# A nanobody against a bacterial HEPN domain-containing protein

The binder covers a mostly helical surface of a bacterial HEPN domain-containing protein, where hydrophobic side chains lie among polar and charged ones. It is a 124-residue nanobody that reaches this surface mainly through its loops CDR1, CDR2 and CDR3. All structures and binding effects described here are computed, and none has been measured.

Target sequence: MKTKSEHISFWVEQSIDDWKAVHTLFNGKNYLQSLFFAHLVVEKLCKSVWIKYNTENVPPRTHNLVFLLSSTPIKLAEEKSEFLLTLNRFQLEGRYPDYLTKIQNICTEEFASSIINSTNELRIWLLENLQ

Starting binder sequence: DVQLVESGGGLVQPGGSLRLSCAASGFTSRNVILGWFRQAPGKEREFIGAIFGLLDVTYYAVSEKGRFTISRDNSKNTLYLQMNSLRPEDTAVYYCAAIFLVSPRSPDGLEDYWGQGTLVTVSS

A model of the two together, with the target as the first chain:
Amino acid sequence: MKTKSEHISFWVEQSIDDWKAVHTLFNGKNYLQSLFFAHLVVEKLCKSVWIKYNTENVPPRTHNLVFLLSSTPIKLAEEKSEFLLTLNRFQLEGRYPDYLTKIQNICTEEFASSIINSTNELRIWLLENLQ
Amino acid sequence: DVQLVESGGGLVQPGGSLRLSCAASGFTSRNVILGWFRQAPGKEREFIGAIFGLLDVTYYAVSEKGRFTISRDNSKNTLYLQMNSLRPEDTAVYYCAAIFLVSPRSPDGLEDYWGQGTLVTVSS
Repeated sequence: MKTKSEHISFWVEQSIDDWKAVHTLFNGKNYLQSLFFAHLVVEKLCKSVWIKYNTENVPPRTHNLVFLLSSTPIKLAEEKSEFLLTLNRFQLEGRYPDYLTKIQNICTEEFASSIINSTNELRIWLLENLQ
Repeated sequence: DVQLVESGGGLVQPGGSLRLSCAASGFTSRNVILGWFRQAPGKEREFIGAIFGLLDVTYYAVSEKGRFTISRDNSKNTLYLQMNSLRPEDTAVYYCAAIFLVSPRSPDGLEDYWGQGTLVTVSS
């Protein structure tokens, strides 16, 4: 039986692997896919934080980042909450072709870079909340 | 109601400059991409550049770097496109667009709005 700390570490370690994928994909000019992994990084860290503040060690099966944090005492400034909603647009699993075409058209190098930079700030903030 | 109205188009000589304006109204959210596009006769609509309001980041299509500058005036909710060193191939209808990444009316999709366009003709 895994401890609470081991459950938290599992999600954190998975997010580290995804964070490496963000950079590999960005350097390969696969900007939309890079942002999909940026979403996954934050989702897994939100699940880690959820486990820290809740009795259960199995987080909700959701991609909704704001909802995950709503079950914790963490207070989100409006800017962070708006960014979480933006990041959710890059959850690509199960999306249809016309959505994928529209979202692809906005994923230029500079746009993706700006999202990745803000993702890193949020990632660091979430990791600090795990201490 | 979101409205976008372009202005400032016209006839200009090669090598000249022109400044386009897009008056935007009907929204207050910063979580929006405000951008410029153009469509030359017989060609597909082409991205020029945009500002992402939430992160205050301006970006451009690679082909347009150095000649075109996008800026905005938040007090007037107006987006600008400064075009320098104009060439005949820049002749097109120029469109302003607002692309909302988060919208209550389209929770599963992106919601976009477009202006009517303003014609720029670069000719001797």

Residues are numbered sequentially along each chain, with no antibody numbering scheme. Every substitution is in the binder and is made on the parent sequence, meaning the best design so far.

Design 1. Asn31His and Phe52Met are made together. In CDR1, Asn31 hydrogen-bonds to target Glu82 and Thr86, and in CDR2, Phe52 rests against target Thr86 and Phe111. Predicted effect on the binder's hold on the target: far looser. No reliable bound arrangement emerges. Losing either the amide's hydrogen bonds or the ring's packing could be responsible.

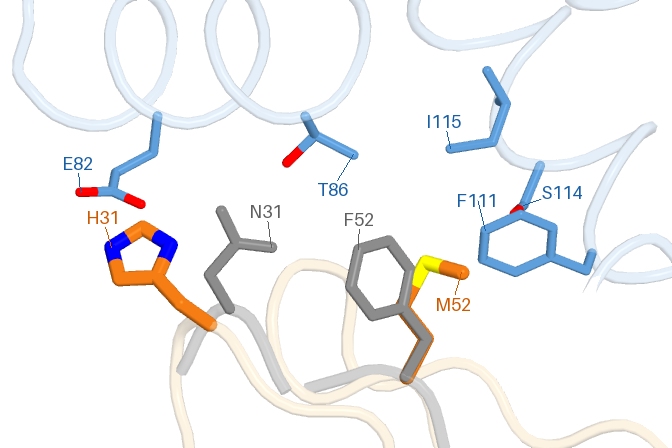
Asn31His and Phe52Met overlaid on the parent's pose, with old side chains gray, new ones orange, and target Glu82, Thr86, Phe111, Ser114 and Ile115 blue. These views use one predicted model apiece and draw its polar contacts as dashes; the text goes by what most predictions agree on, which may be fewer bonds.

Design 2. Phe52Ile replaces the ring lying against target Thr86 and Phe111, and Pro107Asp replaces a CDR3 proline whose backbone hydrogen-bonds to target Arg89. The pair is expected to weaken the complex greatly. The binder's placement becomes uncertain. Isoleucine may be a poor stand-in for a flat aromatic ring, although removing the proline could also unsettle CDR3.

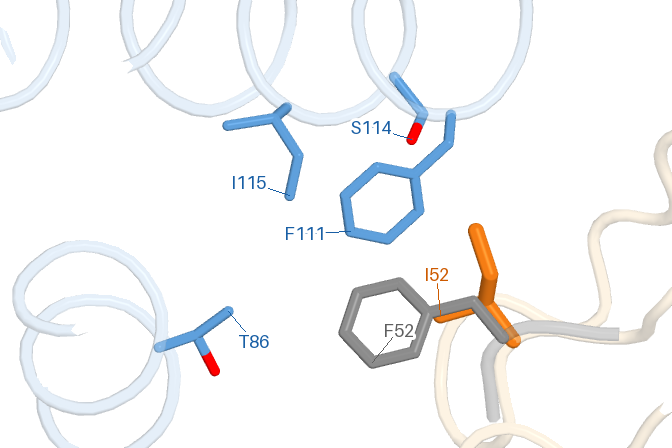
Phe52Ile overlaid on the parent's pose, beside target Thr86, Phe111, Ser114 and Ile115.

Design 3. Asn31Tyr alone exchanges the amide bonded to target Glu82 and Thr86 for a large phenol. This binder is predicted to bind far less avidly than the parent sequence. Its contacts cannot be assigned with confidence, but tyrosine is probably too long to reproduce asparagine's hydrogen bonds.

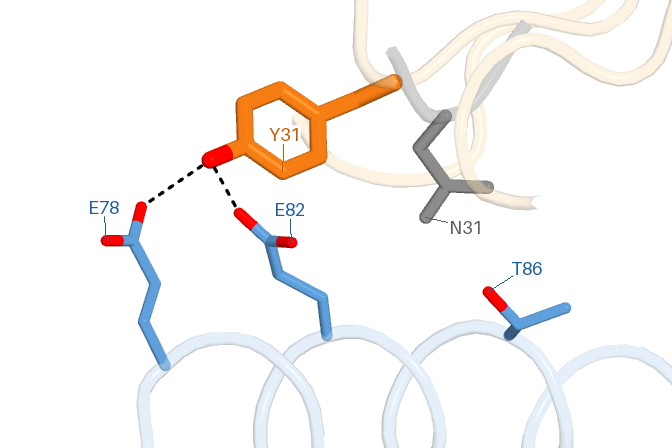
Asn31Tyr with target Glu78, Glu82 and Thr86.

Design 4. Ile33Pro alters a CDR1 residue that sits against target Ile106. From the prediction, it seems that this variant binds much less strongly than the parent sequence. No dependable model of the complex results. Proline has less reach and no backbone NH, so it may both lose the hydrophobic contact and distort the end of the loop.

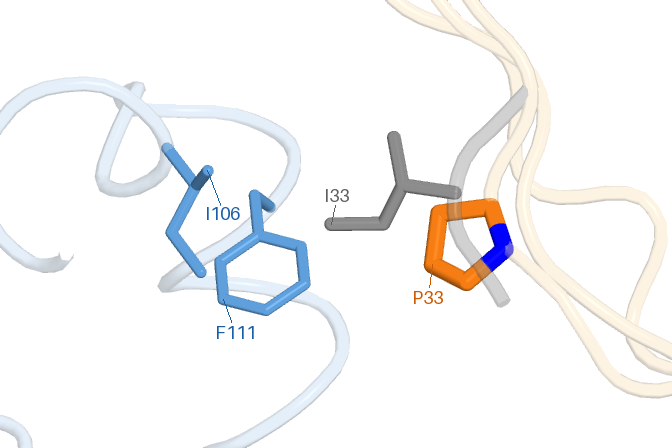
Ile33Pro overlaid on the parent's pose, near target Ile106 and Phe111.

Design 5. The substitutions are Leu55Tyr and Asp108Leu. Leu55 in CDR2 nestles among target Phe83, Ser114, Ile115 and Ser118, while the backbone of Asp108 in CDR3 hydrogen-bonds to target Arg95. The computed hold on the target is much looser. The binder finds no convincing position. Tyrosine may overfill the space that leucine occupies, but its effect cannot be separated from that of Asp108Leu.

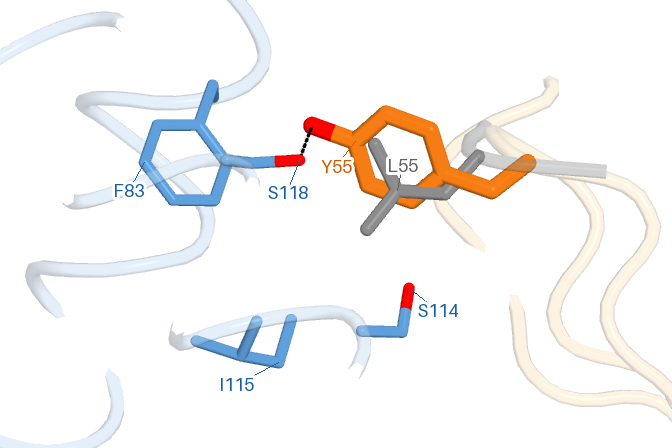
Leu55Tyr among target Phe83, Ser114, Ile115 and Ser118.

Design 6. Asp112Glu lengthens a CDR3 side chain that forms a salt bridge with target Lys102. The substitution is expected to strengthen the complex, and it is carried forward into the parent sequence. Glu112 keeps the negative charge near the lysine but only grazes it in this model, so the contacts do not explain the gain.

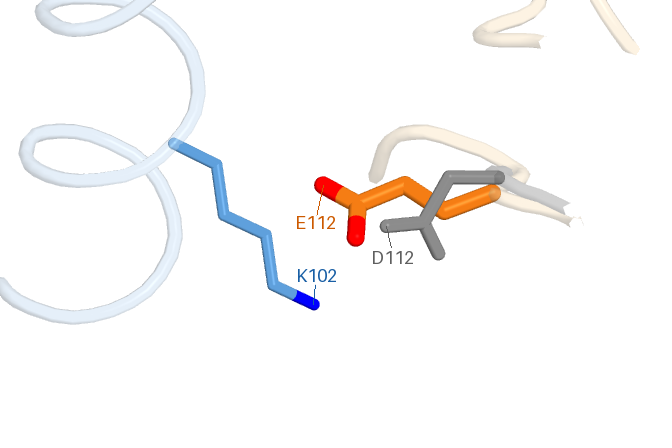
Asp112Glu beside target Lys102.

Design 7. Leu54Tyr replaces a CDR2 leucine that leans on target Glu82. According to the prediction, this binder should bind far less avidly than the parent sequence. The model does not settle where it sits. A rigid, bulkier ring may not fit where leucine meets the target helix.

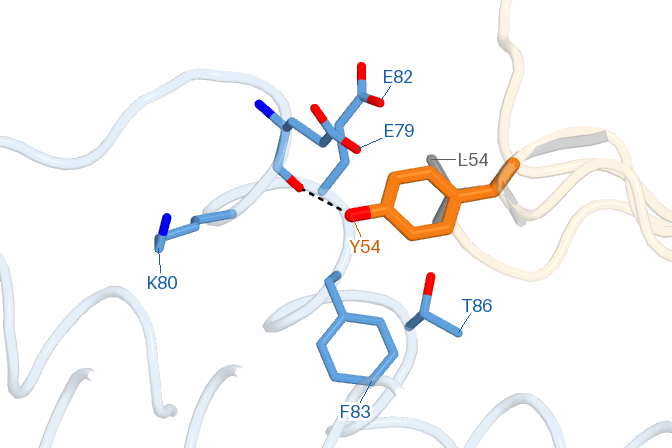
Leu54Tyr with target Glu79, Lys80, Glu82, Phe83 and Thr86.

Design 8. Asn31Asp turns the amide that hydrogen-bonds to target Glu82 and Thr86 into a carboxylate of similar size. In the computation, the variant seems to bind much less strongly than the parent sequence. No trustworthy contacts can be read. Aspartate lacks the amide's hydrogen-bond donor and may repel Glu82. Taken with Asn31Tyr, this suggests that both size and chemistry matter here.

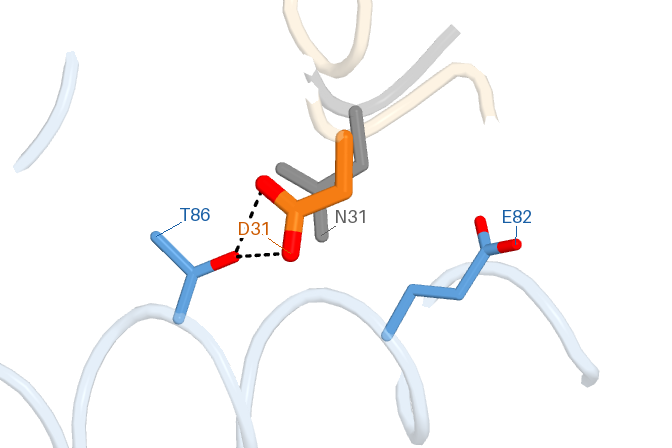
Asn31Asp with target Glu82 and Thr86.

Design 9. Val102Leu enlarges a CDR3 side chain in contact with target Leu85. Modelled effect on the binder's hold: far looser. The bound geometry is left unresolved. Since both residues are hydrophobic, the likely difficulty is a lack of room for the longer one.

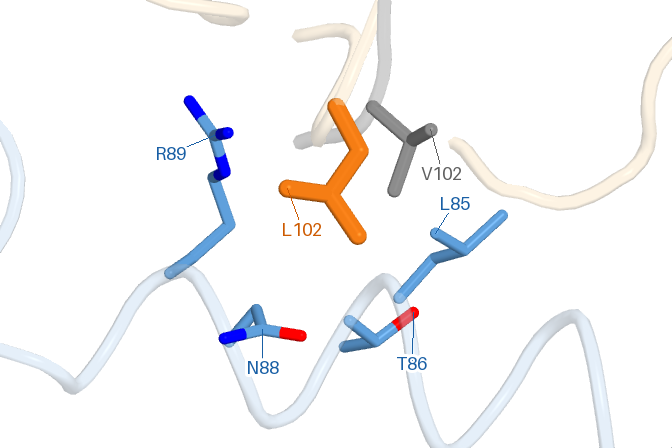
Val102Leu overlaid on the parent's pose, near target Leu85, Thr86, Asn88 and Arg89.

Design 10. Ile33Pro recurs, now alongside Glu112, and again removes the side chain that meets target Ile106. It is expected to weaken the complex severely. Once more the binder cannot be placed reliably, which is consistent with proline disturbing the local packing or backbone.

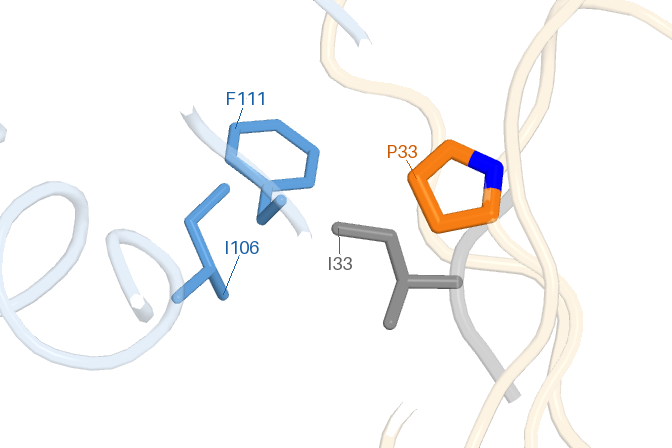
Ile33Pro with target Ile106 and Phe111.

Design 11. Val57Asn puts a polar amide in place of a CDR2 valine that touches target Ser114. The resulting binder is predicted to bind much less avidly than the parent sequence. Its interface is too uncertain to describe. Valine's compact, branched shape may support both the contact and the local backbone in a way asparagine cannot.

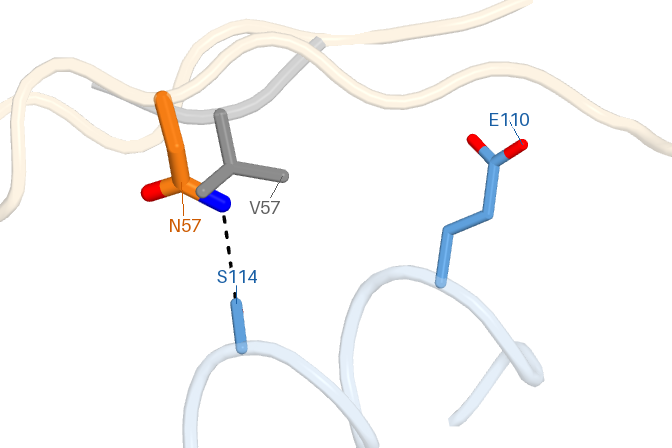
Val57Asn with target Glu110 and Ser114.

Design 12. Tyr59Ile comes with Asp108Asn. Tyr59 in CDR2 lies across target Thr108, Glu110 and Phe111, and the backbone of binder Asp108 bonds to target Arg95. As modelled, the variant seems to bind about as strongly as the parent sequence, which is retained. Ile59 loses the Glu110 contact but still meets Thr108 and Phe111, and Asn108 keeps the backbone bond. Preserving most of these interactions probably explains the tolerance.

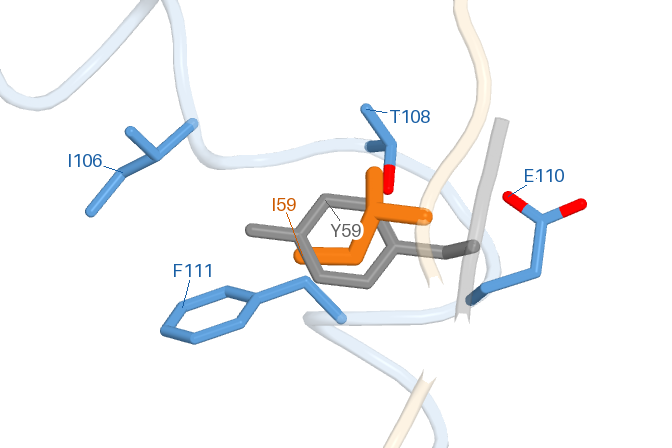
Tyr59Ile with target Ile106, Thr108, Glu110 and Phe111.

Design 13. Val102Gly removes the side chain that presses on target Leu85. The predicted hold on the target is far tighter, and Gly102 joins Glu112 in the parent sequence. Glycine itself only skims target Glu82, Leu85 and Arg89. Elsewhere, binder Asn31 gains a hydrogen bond to the backbone of target Glu82, binder Leu55 regains contact with target Ser118, and binder Leu101 settles against target Thr86. Less bulk or more backbone freedom may let the loops seat better, which also fits the result for Val102Leu.

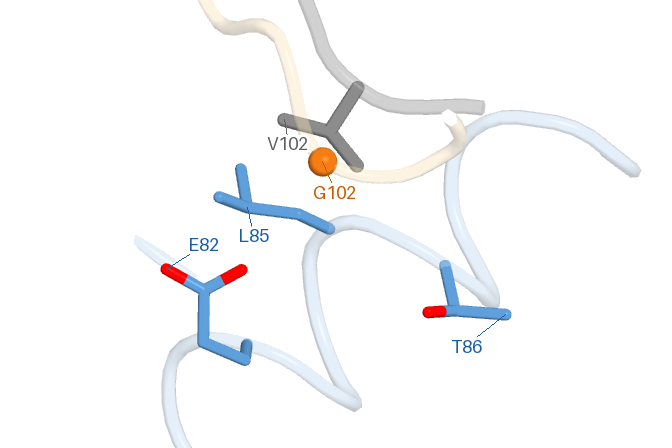
Val102Gly with target Glu82, Leu85 and Thr86.

Design 14. Pro104Glu and Ser106Tyr both fall in CDR3, where Pro104 brushes target Arg89 and the backbone of Ser106 hydrogen-bonds to it. Together they are expected to strengthen the complex, and both enter the parent sequence. Glu104 lies against target Leu85, Tyr106 keeps the backbone bond, and binder Tyr59 gains a hydrogen bond to the backbone of target Ile106. The added contacts may account for the gain, but neither substitution can be credited alone.

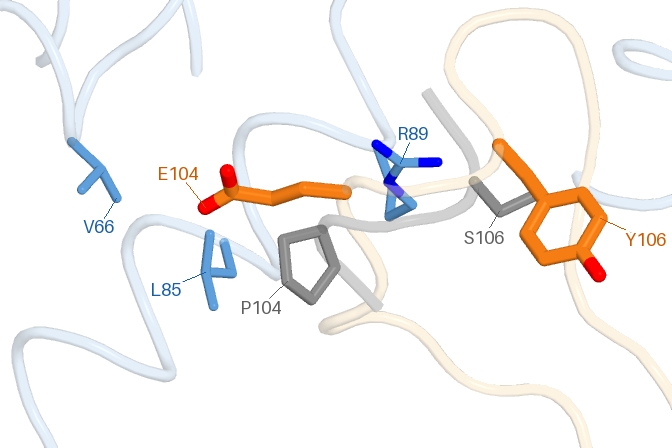
Pro104Glu and Ser106Tyr with target Val66, Leu85 and Arg89.

Design 15. Tyr59Trp is paired with Pro107Asn. Tyr59 bonds to the backbone of target Ile106 and covers target Thr108 and Phe111, while the backbone of Pro107 now bonds to target Arg95. By prediction, this binder should bind about as avidly as the parent sequence, so neither substitution is kept. Trp59 hydrogen-bonds to Thr108 instead and spans target Thr108, Glu110 and Phe111, whereas Asn107 scarcely reaches Arg95. Binder Leu101 picks up target Ile106 and binder Tyr106 picks up target His63 and Asn64, but binder Phe52 loses target Ile115. The gains and losses plausibly cancel.

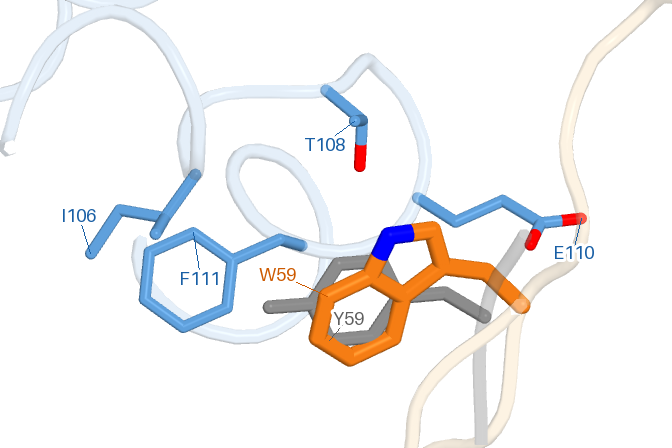
Tyr59Trp with target Ile106, Thr108, Glu110 and Phe111.

The best overall is design 14, which carries Val102Gly, Pro104Glu, Ser106Tyr and Asp112Glu. It is predicted to bind far better than the starting sequence, and its interface is modelled with confidence.

Final binder sequence: DVQLVESGGGLVQPGGSLRLSCAASGFTSRNVILGWFRQAPGKEREFIGAIFGLLDVTYYAVSEKGRFTISRDNSKNTLYLQMNSLRPEDTAVYYCAAIFLGSERYPDGLEEYWGQGTLVTVSS

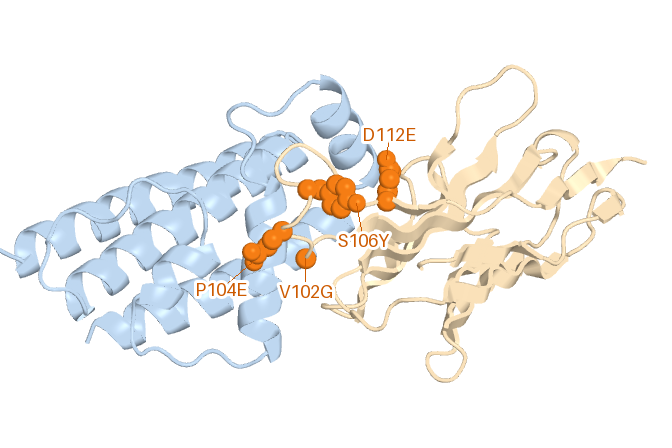
The whole final complex, with the target pale blue, the binder pale orange and the side chains that differ from the start as orange spheres.

Against this target, the predictions favor a small neutral amide at binder position 31, bonded to target Glu82 and Thr86, together with closely fitted hydrophobic side chains. Binder Ile33, Phe52, Leu54, Leu55 and Val57 cover the patch around target Phe83, Ile106, Phe111, Ser114 and Ile115. Every design that alters one of these binder residues fares far worse, although positions 52 and 55 are changed only in pairs. Position 59 appears more permissive: tyrosine, isoleucine and tryptophan all supply a nonpolar surface for target Thr108 and Phe111, the last two in paired substitutions.

In CDR3, the predictions favor glycine at 102, Glu104 together with Tyr106, and glutamate at 112, which forms a salt bridge with target Lys102 in the final model. The loop's backbone hydrogen-bonds to target Arg89 and Arg95, while binder Leu101 and Leu110, neither of them varied, add hydrophobic packing. The computed outcomes argue against an acid or a large ring at 31, proline at 33, a polar amide at 57, and extra bulk at 54, at 102 and possibly at 55.